Student: The target is a Bacteroidales antitoxin, a ribbon-helix-helix domain protein, possibly one domain of it: MSAKITQDNLYMLLPLKIGWLAPWLSEDKGISLTEAIKRIYRSKLYKKLSTESTQYWHLGPVDLYNELKKEF

The starting nanobody, numbered sequentially along its chain, is: QWQLVESGGGLVQAGGSLRLSCTASGFTDRIVMMGWYRQTAGNEREWVALIIGDVLPFYADSVKGRFTISRDNAKNTVYLQMNSLKPEDTAVYYCTALTYDGSSRRFDQYWGQGTPVTVSS

Computed backbone of the complex, before any changes:
């Protein structure tokens, strides 16, 4: 994504981020992909990731996942 | 050798419908997400619809309520049902797939060759 990220267009990044986090969480916790996705949506990490002003959307998938797995 | 084979594009009148298909074959890694981007001349590809697994769809705001994505995992085929088409939906539509290799824990993204869709007023 080379365009300026704003709260209105941040949603365009989110499916790929979820696509990375969910298989890792599913594998590491021994849960289904569907359950991993539900956990991601409920997580404090996702609230930060989906909020442009936190700038969490800058973080790479490894950093995001390390934060996510602290919650589970 | 991997392939992403798209079909279903063409010319349609505004208000009409098309159904795009994309079949994945020859992939050695698990395909964890499939979907569609589109591109108009002089612009970057933009995300249209993506599906994680066969269960979690995402849609761009411009197509919500008009387009439906689904996936048949047995056939490794993703479908995009496009209803209430508008001239601004005119673009080349590209199938994409994201793979995951559990042993390396790495992702790769792959693209089809594109299928043109023209919506005339």
């Amino acid at each position: 994504m080379s365009a300026k990220i704003t709260q209105d267009n941040l949603y365009m990044l989110l499916p790929l981020k979820i696509g990375w986090l969910a298989p890792w969480l599913s594998e590491d916790k021994g849960i289904s992909l569907t359950e991993a996705i539900k956990r991601i949506y409920r997580s404090k990490l996702y609230k930060k990731l989906s909020t442009e002003s936190t700038q969490y959307w800058h973080l790479g998938p490894v950093d995001l996942y390390n934060e996510l797995k602290k919650e589970f | 050798q991997w392939q992403l084979v798209e079909s279903g594009g063409g010319l349609v009148q505004a208000g009409g419908s098309l159904r795009l298909s994309c079949t994945a074959s020859g992939f050695t890694d698990r395909i964890v997400m499939m979907g569609w981007y589109r591109q108009t001349a002089g612009n970057e590809r933009e995300w249209v619809a993506l599906i994680i697994g066969d269960v979690l769809p995402f849609y761009a705001d411009s197509v919500k309520g008009r387009f439906t994505i689904s996936r048949d995992n047995a056939k490794n085929t993703v479908y995009l049902q496009m209803n209430s088409l508008k001239p601004e939906d005119t673009a080349v539509y590209y199938c994409t797939a994201l793979t995951y290799d559990g042993s390396s824990r790495r992702f790769d993204q792959y693209w089809g060759q594109g299928t043109p869709v023209t919506v005339s007023s």

Tutor: All structures and binding effects here are computed predictions, not laboratory measurements.

Student: The first step changes binder leucine 56 to glutamate and leucine 98 to phenylalanine. Leu56 touches target Ile37 and Tyr41, and Leu98 touches target Leu16. Is this a predicted upgrade or downgrade for binding?

Tutor: An upgrade, which becomes the running best. Glu56 keeps Ile37 and hydrogen-bonds to Tyr41, while Phe98 stays against Leu16, perhaps covering it more fully. Neither substitution can take the credit alone.

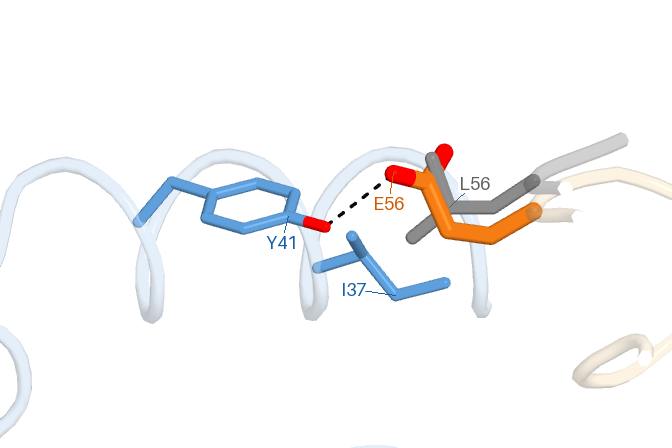
Leucine 56 to glutamate, with the old side chain gray, the new one orange, and target Ile37 and Tyr41 blue. Throughout, dashed lines are the polar contacts of just the one model drawn; the text goes by what most predictions agree on, which may be fewer bonds.

Student: Binder Arg105 lies against target Trp24 and forms a salt bridge with Glu27. What is the modelled verdict on arginine 105 to threonine: tighter, looser or the same?

Tutor: About the same, so Arg105 stays. Threonine keeps Trp24 but loses the salt bridge, suggesting that this charge pair adds little.

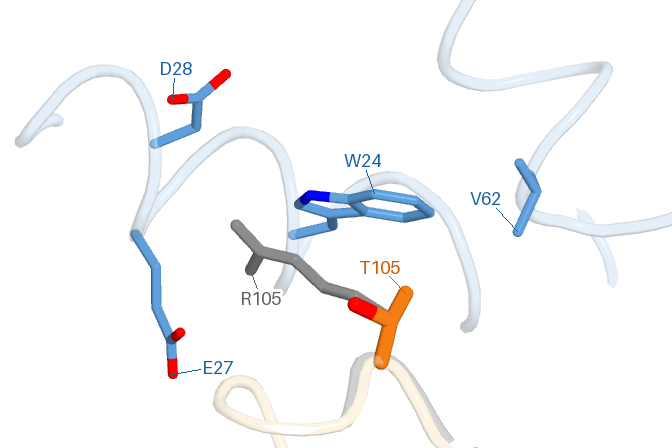
Arginine 105 to threonine, near target Trp24, Glu27 and Asp28.

Student: Binder Ile52 nestles among target Ile18, Gly19, Leu33 and Ile37. What should isoleucine 52 to tyrosine do to engagement?

Tutor: Much weaker engagement is predicted, so it is dropped. The variant has no reliable placement on the target. A large ring with a polar tip may not fit this hydrophobic patch.

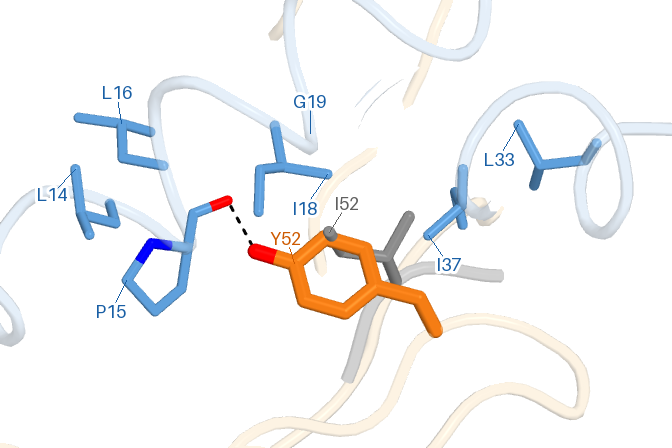
Isoleucine 52 to tyrosine, near target Ile18, Gly19, Leu33 and Ile37.

Student: Binder Leu50 only grazes target Pro15. Is leucine 50 to isoleucine an upgrade or a downgrade?

Tutor: A predicted downgrade, so Leu50 stays. Isoleucine makes no lasting target contact. Branching nearer the backbone may shorten its reach, though so faint a contact explains little.

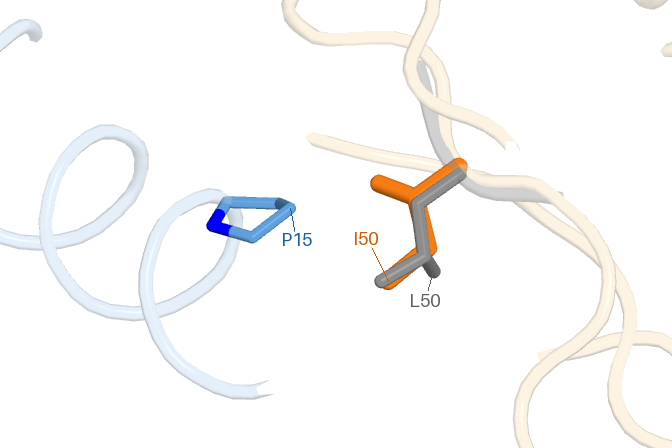
Leucine 50 to isoleucine, beside target Pro15.

Student: Next come isoleucine 52 to leucine, glutamate 56 to isoleucine, phenylalanine 58 to tyrosine and phenylalanine 98 to glutamate. On the target, Ile52 meets the Ile18 patch, Glu56 meets Ile37 and Tyr41, Phe58 meets Pro15 and Ile18, and Phe98 meets Leu16. Tighter, looser or the same?

Tutor: Far looser in the prediction, and nothing is kept. No dependable pose emerges. A charge beside hydrophobic Leu16 is a plausible cause, but it is not isolated.

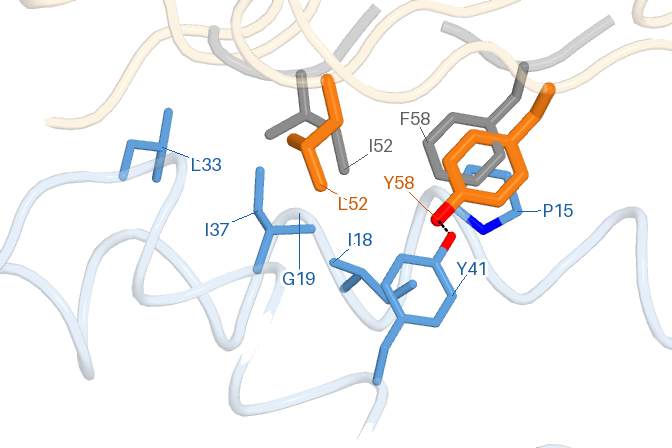
Isoleucine 52 to leucine and phenylalanine 58 to tyrosine, near target Pro15, Ile18 and Ile37.

Student: What happens to engagement with isoleucine 52 to leucine, aspartate 101 to glutamate, serine 103 to arginine and glutamine 109 to histidine? Only Ile52, in that same patch, steadily touches the target.

Tutor: Stronger engagement is expected, and all four enter the running best. Leu52 keeps target Ile18, Gly19 and Ile37 but leaves Leu33, and the others still make no steady contact. These contacts don't explain the gain.

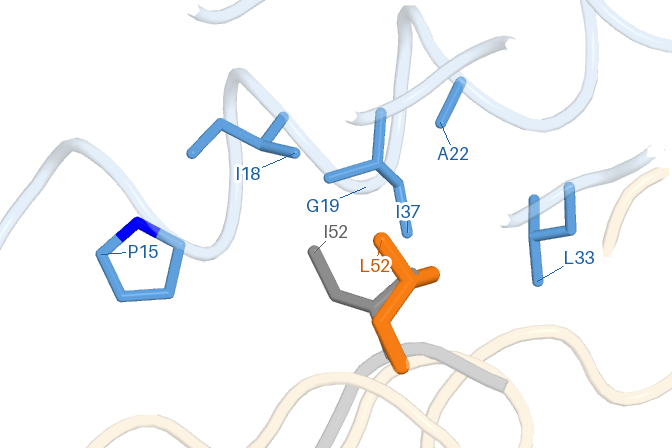
Isoleucine 52 to leucine, near target Ile18, Gly19, Leu33 and Ile37.

Student: Binder Val32 rests on target Pro23. Is valine 32 to phenylalanine an upgrade or a downgrade?

Tutor: A large predicted downgrade, so Val32 stays. The ring reaches target Gly19 as well as Pro23, but its bulk may crowd the helix. Extra contact need not mean better fit.

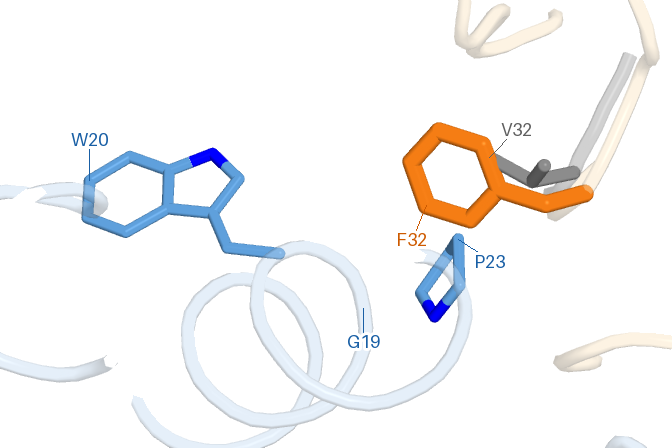
Valine 32 to phenylalanine, beside target Gly19, Trp20 and Pro23.

Student: Binder Leu52 touches target Ile18, Gly19 and Ile37. Does leucine 52 to phenylalanine give tighter, looser or the same predicted binding?

Tutor: Looser, so Leu52 remains. The ring trades Ile18 for target Pro15, and binder Glu56 loses target Ile37 and Tyr41. As with tyrosine, an aromatic side chain seems too bulky here.

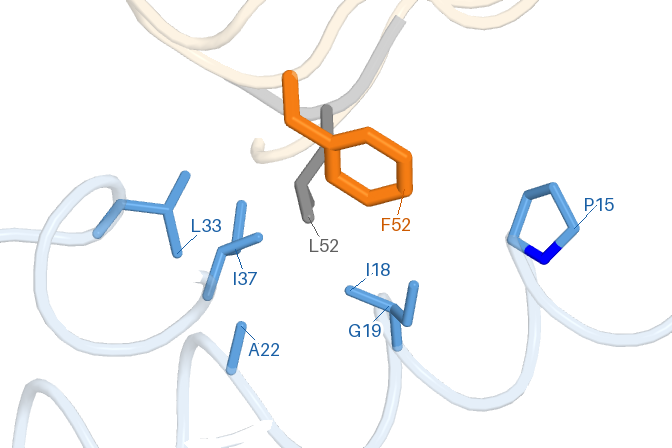
Leucine 52 to phenylalanine, near target Pro15, Ile18, Gly19 and Ile37.

Student: Binder Arg30 just brushes target Pro23. What is predicted for engagement with arginine 30 to lysine?

Tutor: Probably no change, and the running best stands. Lysine makes no steady contact, but it preserves the charge, and there seems little to lose.

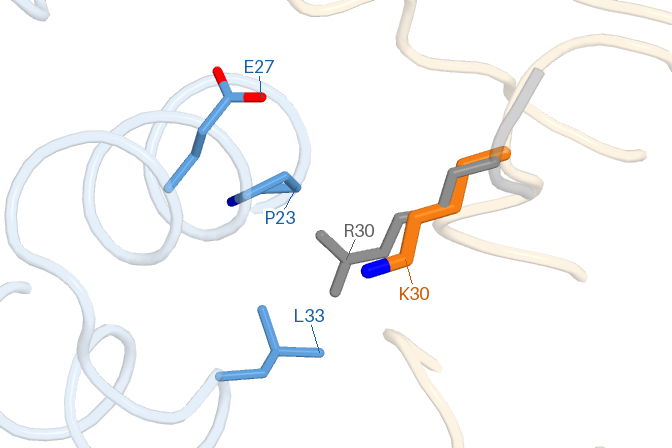
Arginine 30 to lysine, near target Pro23, Glu27 and Leu33.

Student: Binder Glu56 touches target Ile37 and hydrogen-bonds to Tyr41. Is returning glutamate 56 to leucine an upgrade or a downgrade?

Tutor: A computed upgrade, giving a new running best. Leucine lies against both residues, so hydrophobic contact seems to suit them better than a charged partner. This hints that Phe98 drives the first step's gain, although the background now differs. Binder Glu44 and Trp47 also gain hydrogen bonds to the target backbone.

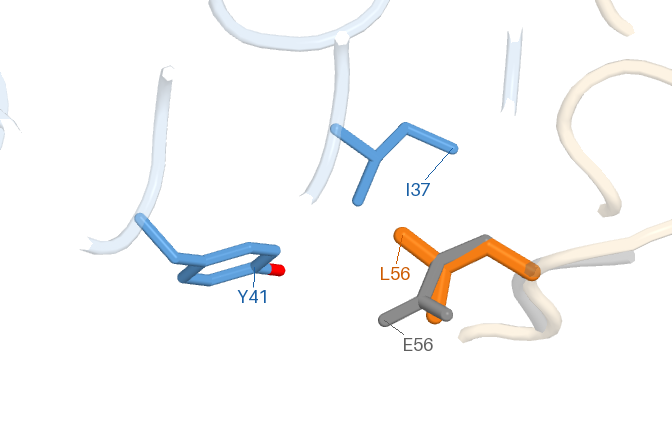
Glutamate 56 to leucine, beside target Ile37 and Tyr41.

Student: Binder Phe58 covers target Pro15 and Ile18. What is the verdict on phenylalanine 58 to alanine: tighter, looser or the same?

Tutor: Predicted to be far looser, so Phe58 stays. The binder finds no convincing position, probably because a methyl group cannot replace the ring's broad hydrophobic face.

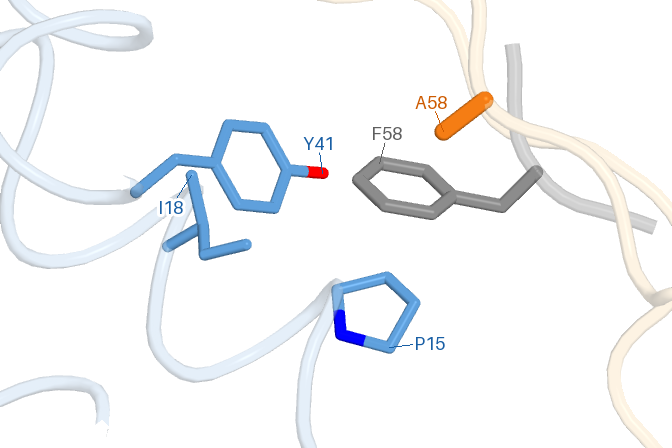
Phenylalanine 58 to alanine, near target Pro15, Ile18 and Tyr41.

Student: Binder Leu52 now touches target Ile37, while binder Tyr100 lies along target Pro23, Trp24 and Glu27, hydrogen-bonding to the last. How should leucine 52 to isoleucine with tyrosine 100 to arginine affect engagement?

Tutor: Much weaker engagement is expected, and neither is kept. Ile52 meets target Ile18 and Gly19 instead. Arg100 keeps Trp24 and forms a salt bridge with Glu27, but loses Pro23. Earlier designs tolerate Ile52, so losing the tyrosine is the likelier cause.

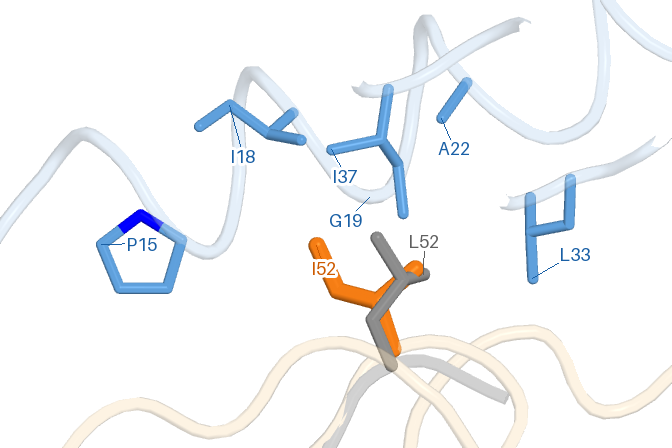
Leucine 52 to isoleucine, near target Ile18, Gly19 and Ile37.

Student: Take aspartate 29 to phenylalanine, arginine 30 to glutamate, leucine 52 to isoleucine and phenylalanine 107 to valine. Asp29 has no steady partner, Arg30 skims target Pro23, Leu52 touches target Ile37, and Phe107 touches target Trp20 and Pro61. Upgrade or downgrade?

Tutor: A large predicted downgrade, so all are discarded. With no trustworthy pose, contacts can't be read. Shrinking Phe107 may uncover Trp20, but the other substitutions could contribute.

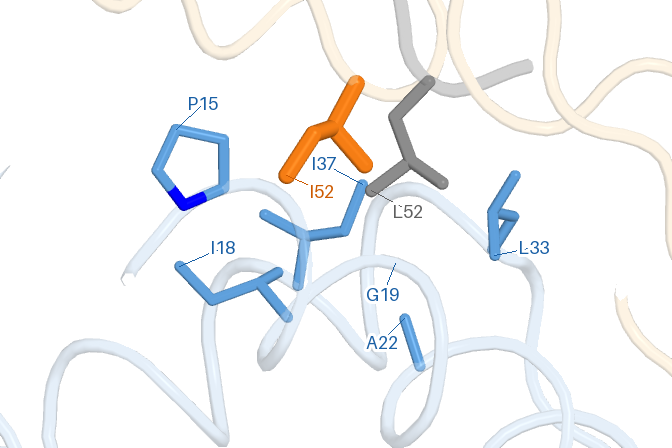
Leucine 52 to isoleucine, with target Ile18, Leu33 and Ile37.

Student: Consider valine 55 to tyrosine, leucine 56 to arginine, arginine 105 to phenylalanine and phenylalanine 107 to methionine. On the target, Val55 grazes Leu33, Thr34 and Ile37; Leu56 meets Ile37 and Tyr41; Arg105 meets Trp24 and Glu27; and Phe107 meets Trp20 and Pro61. Tighter, looser or the same?

Tutor: Far looser as modelled, leaving the running best unchanged. The placement is uncertain. A charge at 56 or the missing ring at 107 could be responsible, but neither is isolated.

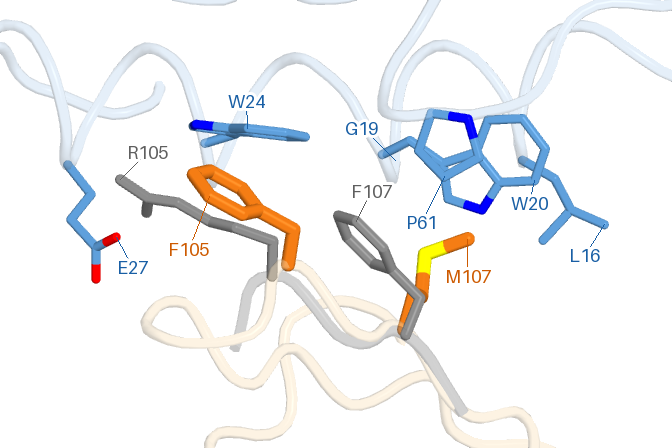
Phenylalanine 107 to methionine and arginine 105 to phenylalanine, overlaid on the earlier design's pose near target Trp20, Trp24, Glu27 and Pro61.

Student: What about engagement after valine 32 to alanine, glycine 53 to aspartate, phenylalanine 58 to isoleucine and phenylalanine 107 to histidine? On the target, Val32 touches Pro23, Gly53 brushes Leu33, Phe58 covers Pro15 and Ile18, and Phe107 covers Trp20 and Pro61.

Tutor: It is predicted to weaken greatly, and none carries forward. No clear bound arrangement appears, perhaps because several hydrophobic contacts are reduced at once.

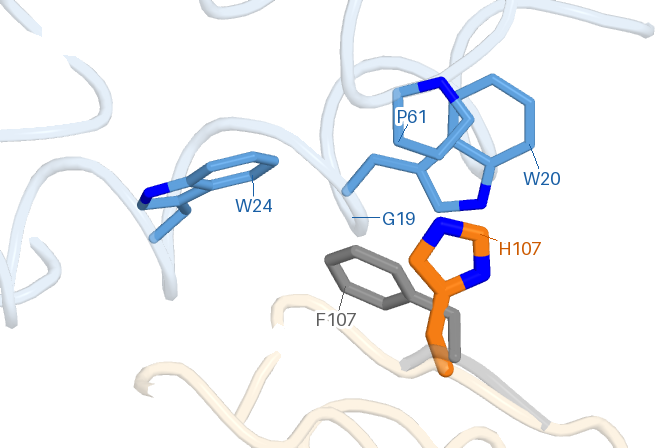
Phenylalanine 107 to histidine, overlaid on the earlier design's pose near target Trp20 and Pro61.

Student: Binder Val32 still rests on target Pro23. Is valine 32 to asparagine an upgrade or a downgrade?

Tutor: A large computed downgrade, so valine stays. Asparagine gives up Pro23 for a hydrogen bond to the backbone of target Gly19. Together with the phenylalanine result, this suggests the position needs something both compact and nonpolar.

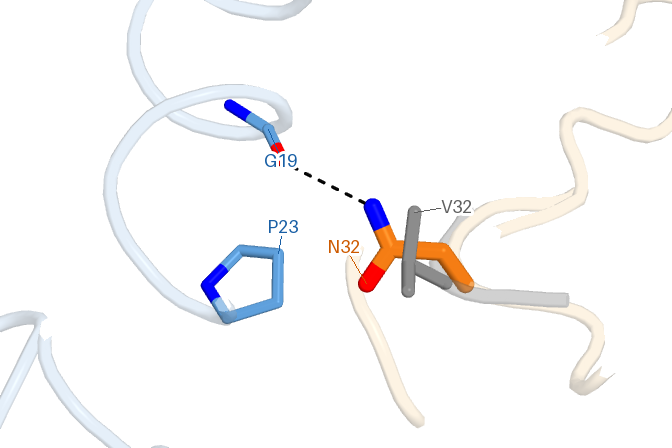
Valine 32 to asparagine, beside target Gly19 and Pro23.

Student: Which design is best overall?

Tutor: The one from the step restoring Leu56, which has a confident interface and is predicted to bind far better than the start. It differs from the start by Leu52, Phe98, Glu101, Arg103 and His109: QWQLVESGGGLVQAGGSLRLSCTASGFTDRIVMMGWYRQTAGNEREWVALILGDVLPFYADSVKGRFTISRDNAKNTVYLQMNSLKPEDTAVYYCTAFTYEGRSRRFDHYWGQGTPVTVSS

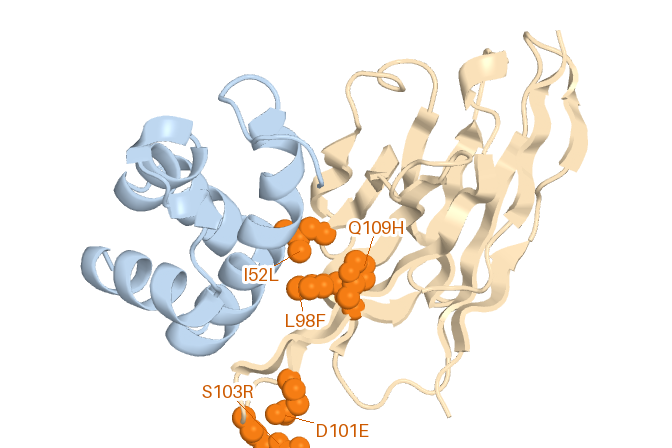
The final complex, with the target pale blue, the binder pale orange, and side chains that differ from the start as orange spheres.

Student: What does this target want from a binder?

Tutor: The predictions favor well-fitted hydrophobic side chains against its helices. Single substitutions support compact Val32 on target Pro23, aromatic Phe58 on target Pro15 and Ile18, Leu50 by target Pro15, an aliphatic residue at 52 by target Ile37, and Leu56 on target Ile37 and Tyr41.

Less directly, they favor aromatic rings elsewhere: Trp47 on target Tyr11, Met12 and Pro15, Phe98 on target Leu16, Tyr100 on target Pro23, Trp24 and Glu27, and Phe107 on target Trp20 and Pro61. Binder positions 30 and 105 tolerate some change.

They argue against putting rings at 32 or 52, shrinking Phe58, and trading hydrophobic contact at 32 or 56 for a hydrogen bond.